The antibody covers a patch on nitrate reductase from a Rhodospirillaceae bacterium where a helix runs into an acidic loop, flanked by two strands, a second helix and the C-terminal tail.

Target sequence: MFSNPKKQNADHTNRVKALVRDIWGIDEGVVIMVSELKCYEDGCPELETVVVLMDEGAQPKTIKINKCLSEIDVKTISSHCPA

Starting Fv: VH: EVKLHQSGAELVNPGASVKISCKAPGYSLYFGAIEWVKQRPGHGLEWIGEIHLSSGRTNYNEKFKDKATFTADTSSNTAYMQLSSLTSDDSAVYYCAKNNLAYWGQGTTVTVSS VL: DIELTQSPSSMYASLGERVTITCKASQDIDEKLNWFQQKPGKSPKTLIYHAEVLKDGVPSRFSGSGSGQDYSLIISSLEFEDMGIYYCLQYEELPRTFGGGTKLELK

Predicted complex (target, then binder):
């Protein structure tokens, strides 16, 4: 019925992690962190998603996506393949 | 755009081995897998397998597990495929690819002389 | 292994014609299917991700559809540069497998 905002973001976070792992082919031992950040500086309600790939002994890789979590889909992840 | 660059064409004798390299200048291959694909003239595409640079973990298509060996050097950002005991059936174009075959190298032609 | 059966294996079509290429999987692959185009002497080029997602830079006359075991690539109005060989690929499980290809030639 009513969505809990924290549960809804957790569900989207897990969905985006699964997309990233599947589409970018990320090994199961690599940790994927997904966060949604707010725009604080220009009064804009713009949200962005940050994906961080982490493995012990390696420098983390950060990918920023200029969309909120709920807007992330297969096309979004496919077009943001890390460089 | 990810740009995968492969080593050049090879002309080799039957029974020999060949090692093909795959790298991406300016793009780290550490996260994710490099995949290898075979294409013979008049035949389709065959997935040979993959290697994850982060762990060295490999997955081989059973058809190729006695033919191909994957290695990687994370310090040089390079993946390798070695093909052994070459026969005329191994004459093909070999591709490296990434992200479930979304990005492809230019291909490496291997010709096994008869 | 998941088998992909492409149909037709080859075809002739006229400029402006609507072309449909099919790919049938031996089991449900949950839309984890990509479409590629390969022109003579070149490496494959991805057209469609995840059954229906058009890759940036690919002309909008290309589209993909399907679910479960049945997938299609559609060219709404054939152009000269669309000649080549088309492949499907499943990534639901290992080993990754390709369809046998569809050679598209101008009539």
């Amino acid at each position: 019925m009513f969505s809990n905002p924290k549960k809804q973001n957790a569900d989207h976070t897990n969905r985006v992690k699964a997309l990233v792992r599947d589409i970018w082919g990320i090994d199961e031992g690599v940790v994927i962190m997904v966060s949604e950040l707010k725009c604080y500086e220009d009064g804009c309600p713009e949200l962005e998603t940050v994906v961080v790939l982490m493995d012990e002994g390696a420098q983390p890789k950060t990918i920023k996506i200029n969309k909120c979590l709920s807007e992330i889909d297969v096309k979004t992840i496919s077009s943001h393949c890390p460089a | 755009e990810v740009k995968l660059h492969q080593s050049g064409a090879e002309l080799v004798n039957p029974g020999a081995s060949v090692k093909i390299s795959c790298k991406a200048p300016g793009y780290s291959l550490y996260f994710g897998a490099i995949e290898w694909v075979k294409q013979r003239p008049g035949h389709g595409l065959e997935w040979i397998g993959e290697i994850h640079l982060s762990s060295g973990r490999t997955n081989y298509n059973e058809k190729f597990k006695d033919k191909a060996t994957f290695t990687a050097d994370t310090s040089s950002n390079t993946a390798y495929m070695q093909l052994s005991s070459l026969t005329s059936d191994d004459s093909a174009v070999y591709y490296c690819a990434k992200n479930n075959l979304a990005y492809w190298g230019q291909g490496t032609t291997v010709t096994v002389s008869s | 292994d998941i088998e992909l059966t492409q149909s037709p294996s080859s075809m002739y079509a006229s400029l402006g014609e609507r072309v449909t290429i099919t790919c049938k999987a031996s089991q449900d692959i949950d839309e984890k299917l990509n479409w590629f185009q390969q022109k003579p002497g070149k490496s494959p080029k991805t057209l469609i991700y995840h059954a229906e997602v058009l890759k940036d830079g690919v002309p909008s006359r290309f589209s993909g559809s399907g679910s479960g075991q049945d997938y299609s690539l559609i060219i709404s109005s054939l152009e000269f540069e669309d000649m080549g060989i088309y492949y499907c690929l499943q990534y639901e499980e290992l080993p990754r497998t390709f369809g046998g290809g569809t050679k598209l030639e101008l009539k």

Antibody residues are marked HC (heavy chain) or LC (light chain), and unmarked residues belong to the target. Numbering is sequential along each chain. All structures and binding outcomes here are computed, not measured.

In the starting model, CDR-H1 sets HC F31 against V30, L53, M54 and K61, HC Y30 against D55, and HC Y27 against the tail. CDR-H2 meets D27, CDR-H3 reaches D22 and C81, and the light chain covers D22, V74, K75 and S78. This is the first working design, and each variant is compared with the working design it is made from.

With HC F31T and HC R57S, the antibody is predicted to bind worse. The mutations remove the ring lying on the strands and the arginine paired with D27. The variant cannot be placed reliably, so its new contacts are unknown.

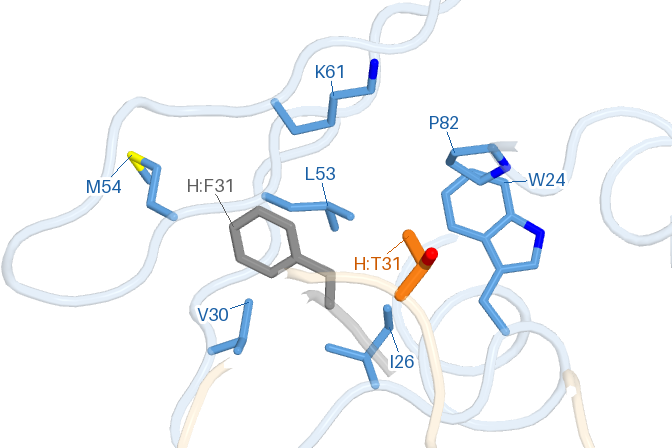
HC F31T near V30, L53, M54 and K61, with the old side chain gray, the new one orange and target residues blue. Each close-up shows one of several predicted models, with close polar atoms joined by dashes; the text follows the consensus of the predictions, so the two can differ.

Combining HC Y27D, HC S28T, HC K98R and HC N99F leaves predicted binding about the same. HC F99 adds W24 and P82 to the asparagine's contact with C81, but HC D27 gives up the tail and HC Y30 leaves D55. Gains and losses may cancel. Neither HC T28 nor HC R98 holds a steady contact.

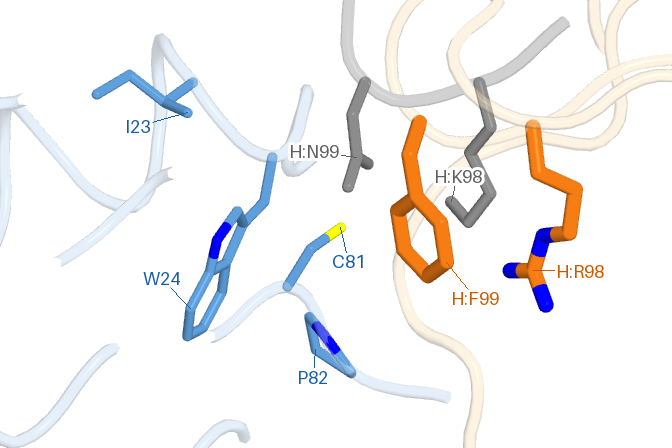
HC N99F and HC K98R with I23, W24, C81 and P82.

The variant carrying HC A33K and LC E31K is predicted to bind better and becomes the working design. HC K33 rests against G25, which alanine only grazes, and HC Y30 gains G57. LC K31 has no stable partner. Added positive charge may suit this acidic surface, though neither mutation is tested alone.

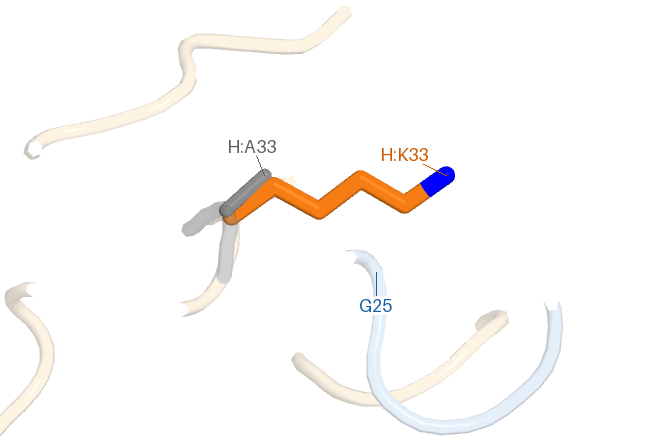
HC A33K beside G25.

Together, HC H52S, HC N99S, LC V53A and LC L94T give a variant predicted to bind worse. HC S99 gains a hydrogen bond to the W24 backbone, but HC S52 lacks the histidine's bond to G25, and LC A53 lets go of K75. LC T94 stays out of contact. The pose also shifts, so no single cause stands out.

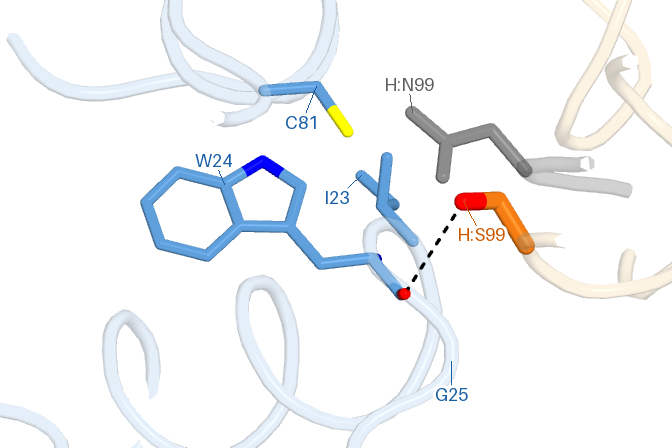
HC N99S with I23, W24, G25 and C81.

HC S54V, in CDR-H2, is predicted to bind worse. The serine lightly touches D27, V30 and D55, whereas valine settles against D55, and HC Y30 loses D55 and G57. A nonpolar branch is probably a poor neighbor for that carboxylate.

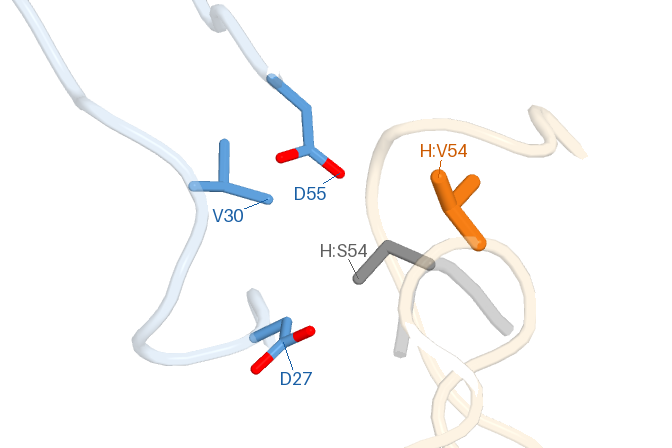
HC S54V among D27, V30 and D55.

With HC H52G, the antibody is predicted to bind better, and the mutation is kept. The histidine's bond to G25 and most of its contact with D27 disappear, and HC Y30 leaves D55. In the shifted pose, however, HC F31 forms a backbone-to-backbone hydrogen bond with D27 and reaches D55, while HC V2 meets A83. Removing the side chain may let the acidic loop seat more comfortably.

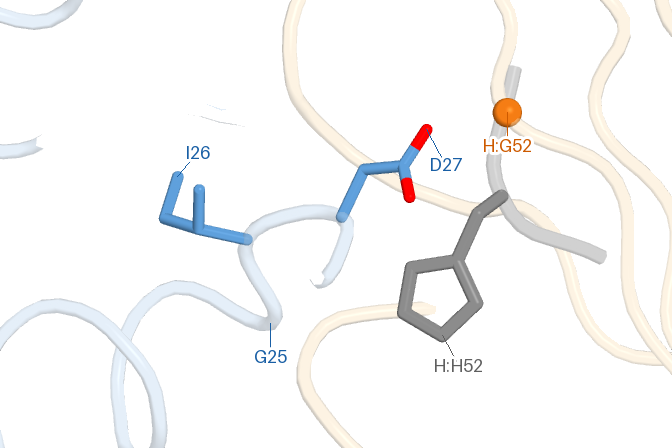
HC H52G next to G25, I26 and D27.

A variant with HC F31Y, HC K33V, LC K32R and LC Y49S is predicted to bind far worse. The framework residue LC Y49 lies across I23, V74 and S78 and hydrogen-bonds to S78, which serine scarcely reaches. HC V33 drops I26, and the pose moves, breaking the salt bridges of HC R57 to D27 and D55. These losses are the likelier causes, since HC Y31 keeps much of the ring's packing and LC R32 still pairs with D22.

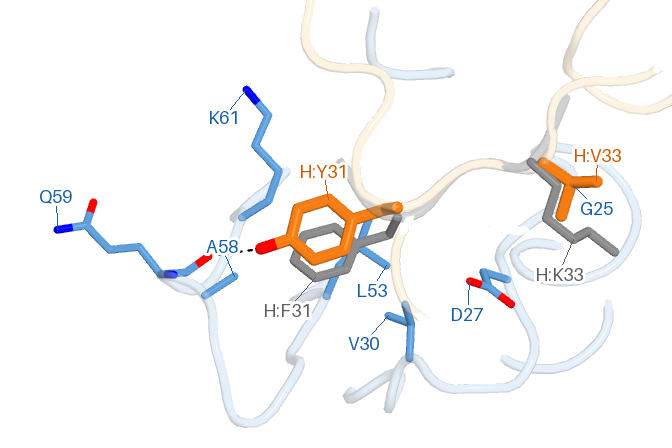
HC F31Y and HC K33V with G25, D27, V30, L53, Q59 and K61.

On its own, HC F31G is predicted to bind worse. Glycine keeps the backbone bond to D27 but loses the packing against V30, L53, D55, A58 and K61. This suggests that the ring contributes by covering the strands, beyond what the main chain provides.

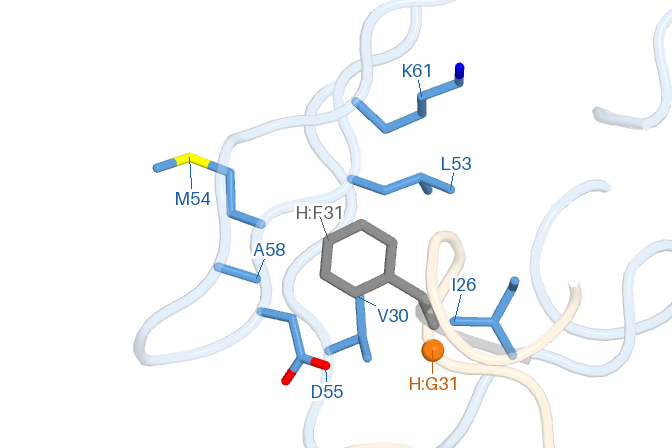
HC F31G facing V30, L53, D55, A58 and K61.

HC R57L yields a variant predicted to bind far worse. The arginine bridges D27 and D55 and lies against G29, while leucine only brushes E28 and G29 in an altered pose. A hydrocarbon side chain offers the two carboxylates no countercharge, which plausibly explains the drop.

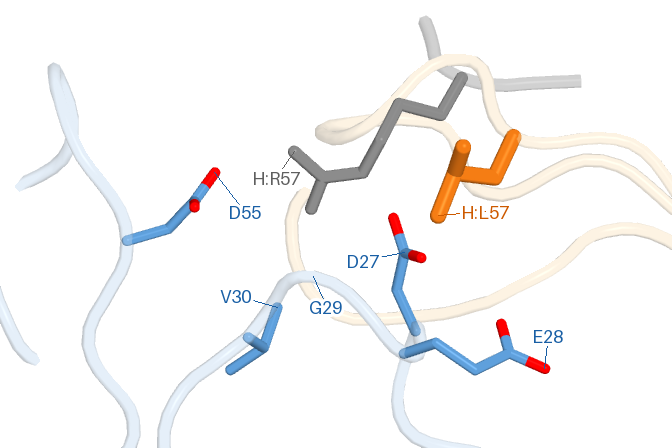
HC R57L near D27, E28, G29 and D55.

With HC R57K, the design is predicted to bind worse. Lysine keeps the charge but pairs with E28 in place of D27 and D55, and the pose shifts. Arginine's broad guanidinium group seems better shaped to span the two aspartates.

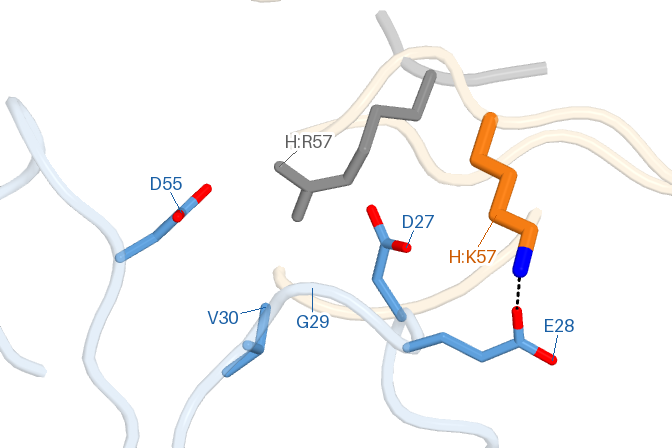
HC R57K near D27, E28, G29 and D55.

The HC G52S variant is predicted to bind far worse. Serine presses against D27, which glycine hardly meets, and HC S55 loses its hydrogen bond to that residue. As histidine also fares worse than glycine, even a small side chain here appears to disturb the fit around D27.

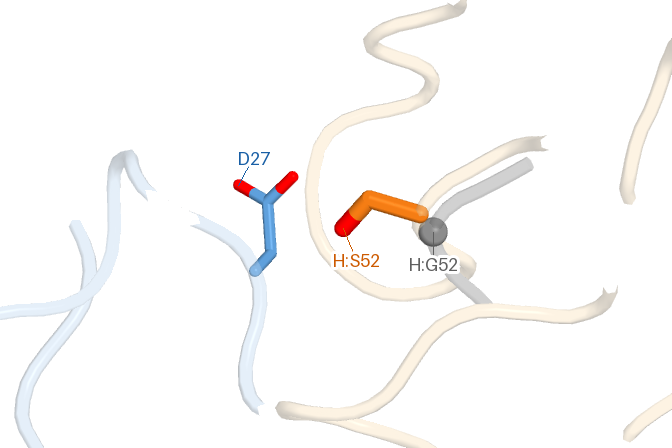
HC G52S beside D27.

HC G26V, in CDR-H1, is predicted to bind far worse. Only a glancing contact with A83 is lost, so the contacts do not explain the result. The loop may need a backbone shape that glycine adopts more easily than valine.

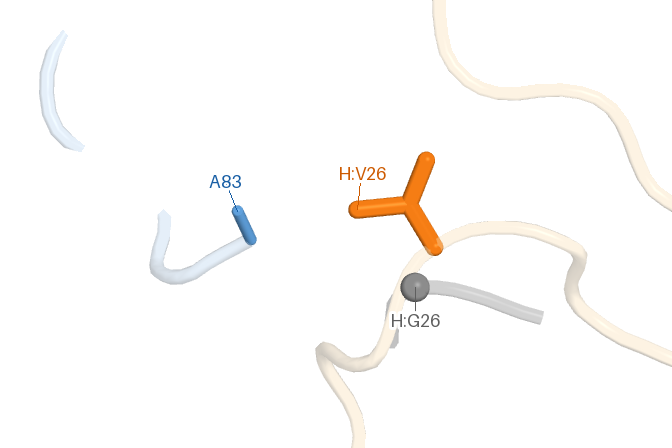
HC G26V and A83.

Pairing HC K33R with HC I34V gives a variant predicted to bind worse. HC R33 keeps the backbone bond to G25 but trades packing against I26 for G25, and HC V34, like the isoleucine, has no steady target contact. The pose shifts and HC R57 loses its salt bridge to D27, which may outweigh the return of HC Y30 to D55.

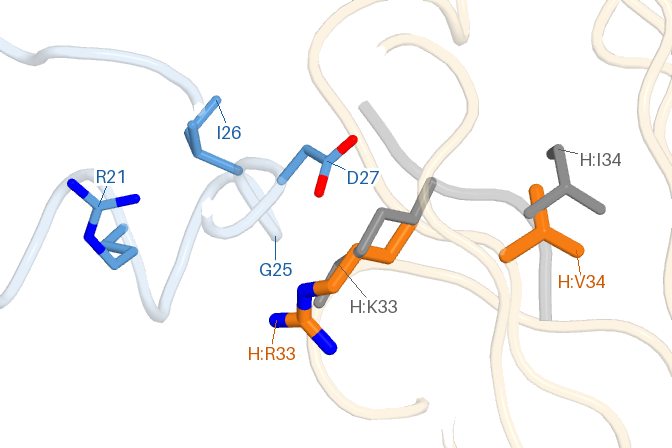
HC K33R and HC I34V with R21, G25, I26 and D27.

With HC G32L, HC S54Q, HC N100D and LC Y49R, the antibody is predicted to bind far worse. HC D100 loses the asparagine's hydrogen bond to the D22 backbone and brings a negative charge near that acidic residue. LC R49 retains I23 but gives up V74 and S78, while HC L32 and HC Q54 make only faint contacts. Either loss could account for much of the effect.

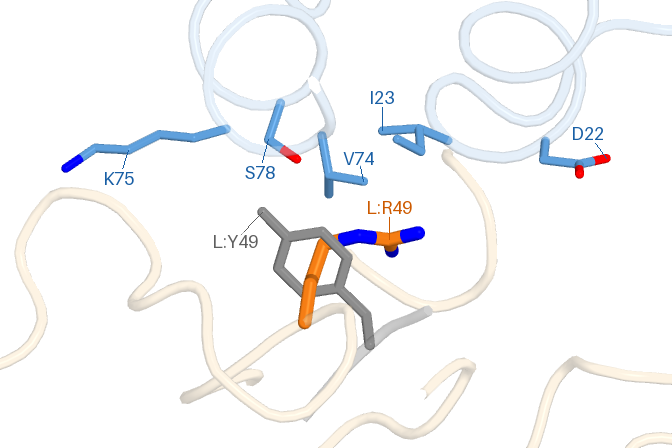
LC Y49R with D22, I23, V74, K75 and S78.

LC Y91R, in CDR-L3, is predicted to bind worse. Arginine turns the tyrosine's packing against D22 into a salt bridge, but LC K32 loses its own bridge to D22, and nearby hydrogen bonds rearrange. The new ion pair seems merely to replace an existing one.

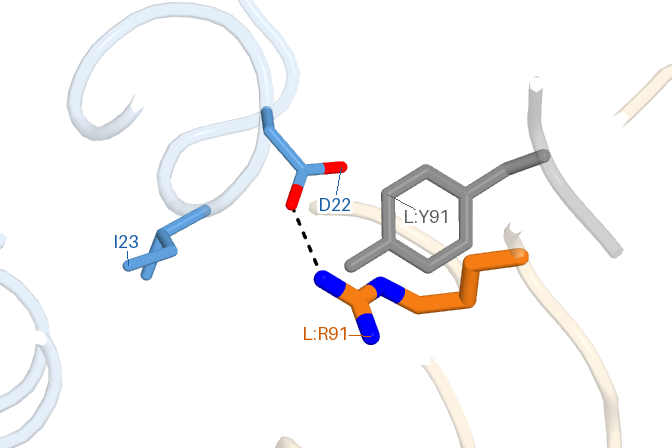
LC Y91R beside D22 and I23.

The variant bearing HC R57T is predicted to bind far worse. Threonine is short and neutral, and only skims D27. New hydrogen bonds from HC S54 to D55 and from HC S28 to the A83 backbone apparently cannot make up for the lost salt bridges.

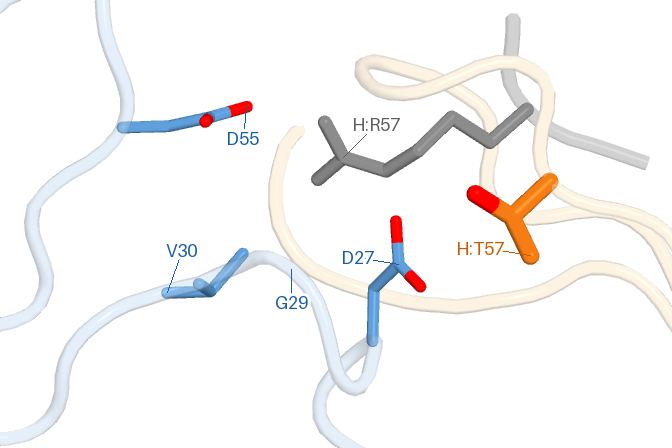
HC R57T near D27, G29, V30 and D55.

Taken alone, HC R57S is predicted to bind far worse. Serine likewise forfeits the bridges to D27 and D55, and some contacts with D22 and I23 also lapse. Every neutral replacement tested singly costs more than lysine does, which points to a need for positive charge here.

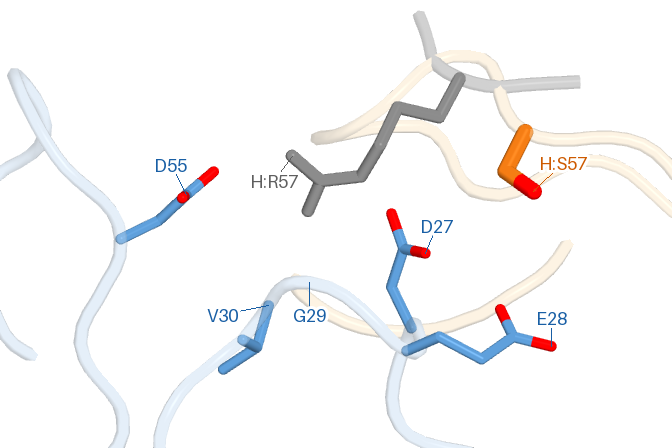
HC R57S near D27, E28, G29 and D55.

The combination of HC G32F, HC K33A, HC R57K and HC A102Q is predicted to bind better, and all four mutations are kept. Where glycine only grazes G25, HC F32 nestles among W24, I26, C81 and P82. HC Q102 adds a hydrogen bond to the I23 backbone from a position that previously has no steady contact. HC A33 keeps the backbone bond to G25 without the lysine's packing, and HC K57 rests against E28. Since HC R57K alone is unfavorable, the gain probably comes from the other mutations, with the new ring a plausible but unisolated contributor.

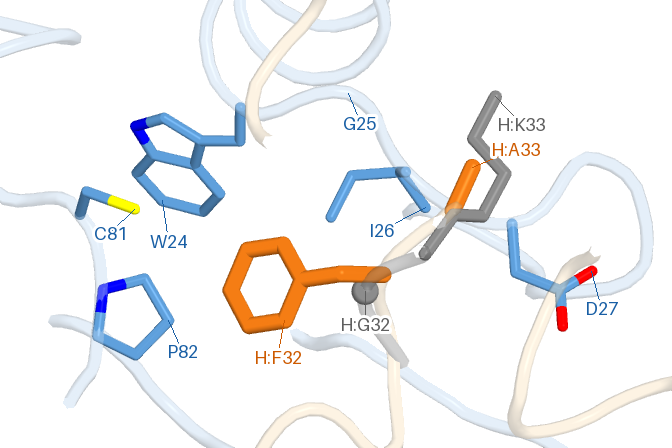
HC G32F and HC K33A with W24, G25, I26, D27, C81 and P82.

This variant is the best overall and is predicted to bind far better than the start. It carries HC G32F, HC H52G, HC R57K, HC A102Q and LC E31K, with HC A33 restored.

Final Fv: VH: EVKLHQSGAELVNPGASVKISCKAPGYSLYFFAIEWVKQRPGHGLEWIGEIGLSSGKTNYNEKFKDKATFTADTSSNTAYMQLSSLTSDDSAVYYCAKNNLQYWGQGTTVTVSS VL: DIELTQSPSSMYASLGERVTITCKASQDIDKKLNWFQQKPGKSPKTLIYHAEVLKDGVPSRFSGSGSGQDYSLIISSLEFEDMGIYYCLQYEELPRTFGGGTKLELK

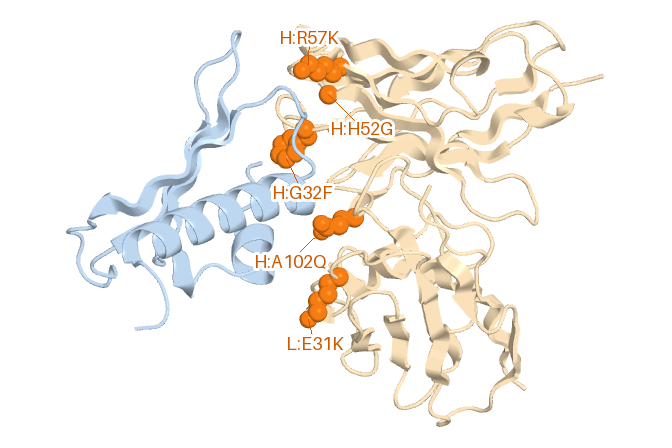
The final complex, with the target pale blue, the antibody pale orange and side chains that differ from the start as orange spheres.

On this target, the predictions favor aromatic rings on the nonpolar patches: HC F31 over V30, L53 and K61, HC F32 between W24, I26 and the tail, and LC Y49 against V74 and S78. Between these patches they favor hydrogen bonds to the target's backbone, from the main chain of HC F31 and HC A33 and from the amides HC N100 and HC Q102. Around D27, the preferred arrangement is glycine at HC 52, small hydroxyl side chains at HC 54 and HC 55, and a positive residue at HC 57, where arginine beats lysine in direct comparison. D22 is well served by LC K32 and LC Y91. The predictions argue against a side chain at HC 52, a neutral residue at HC 57, valine at HC 26 or HC 54, removal of the HC F31 ring, and a second cation competing for D22.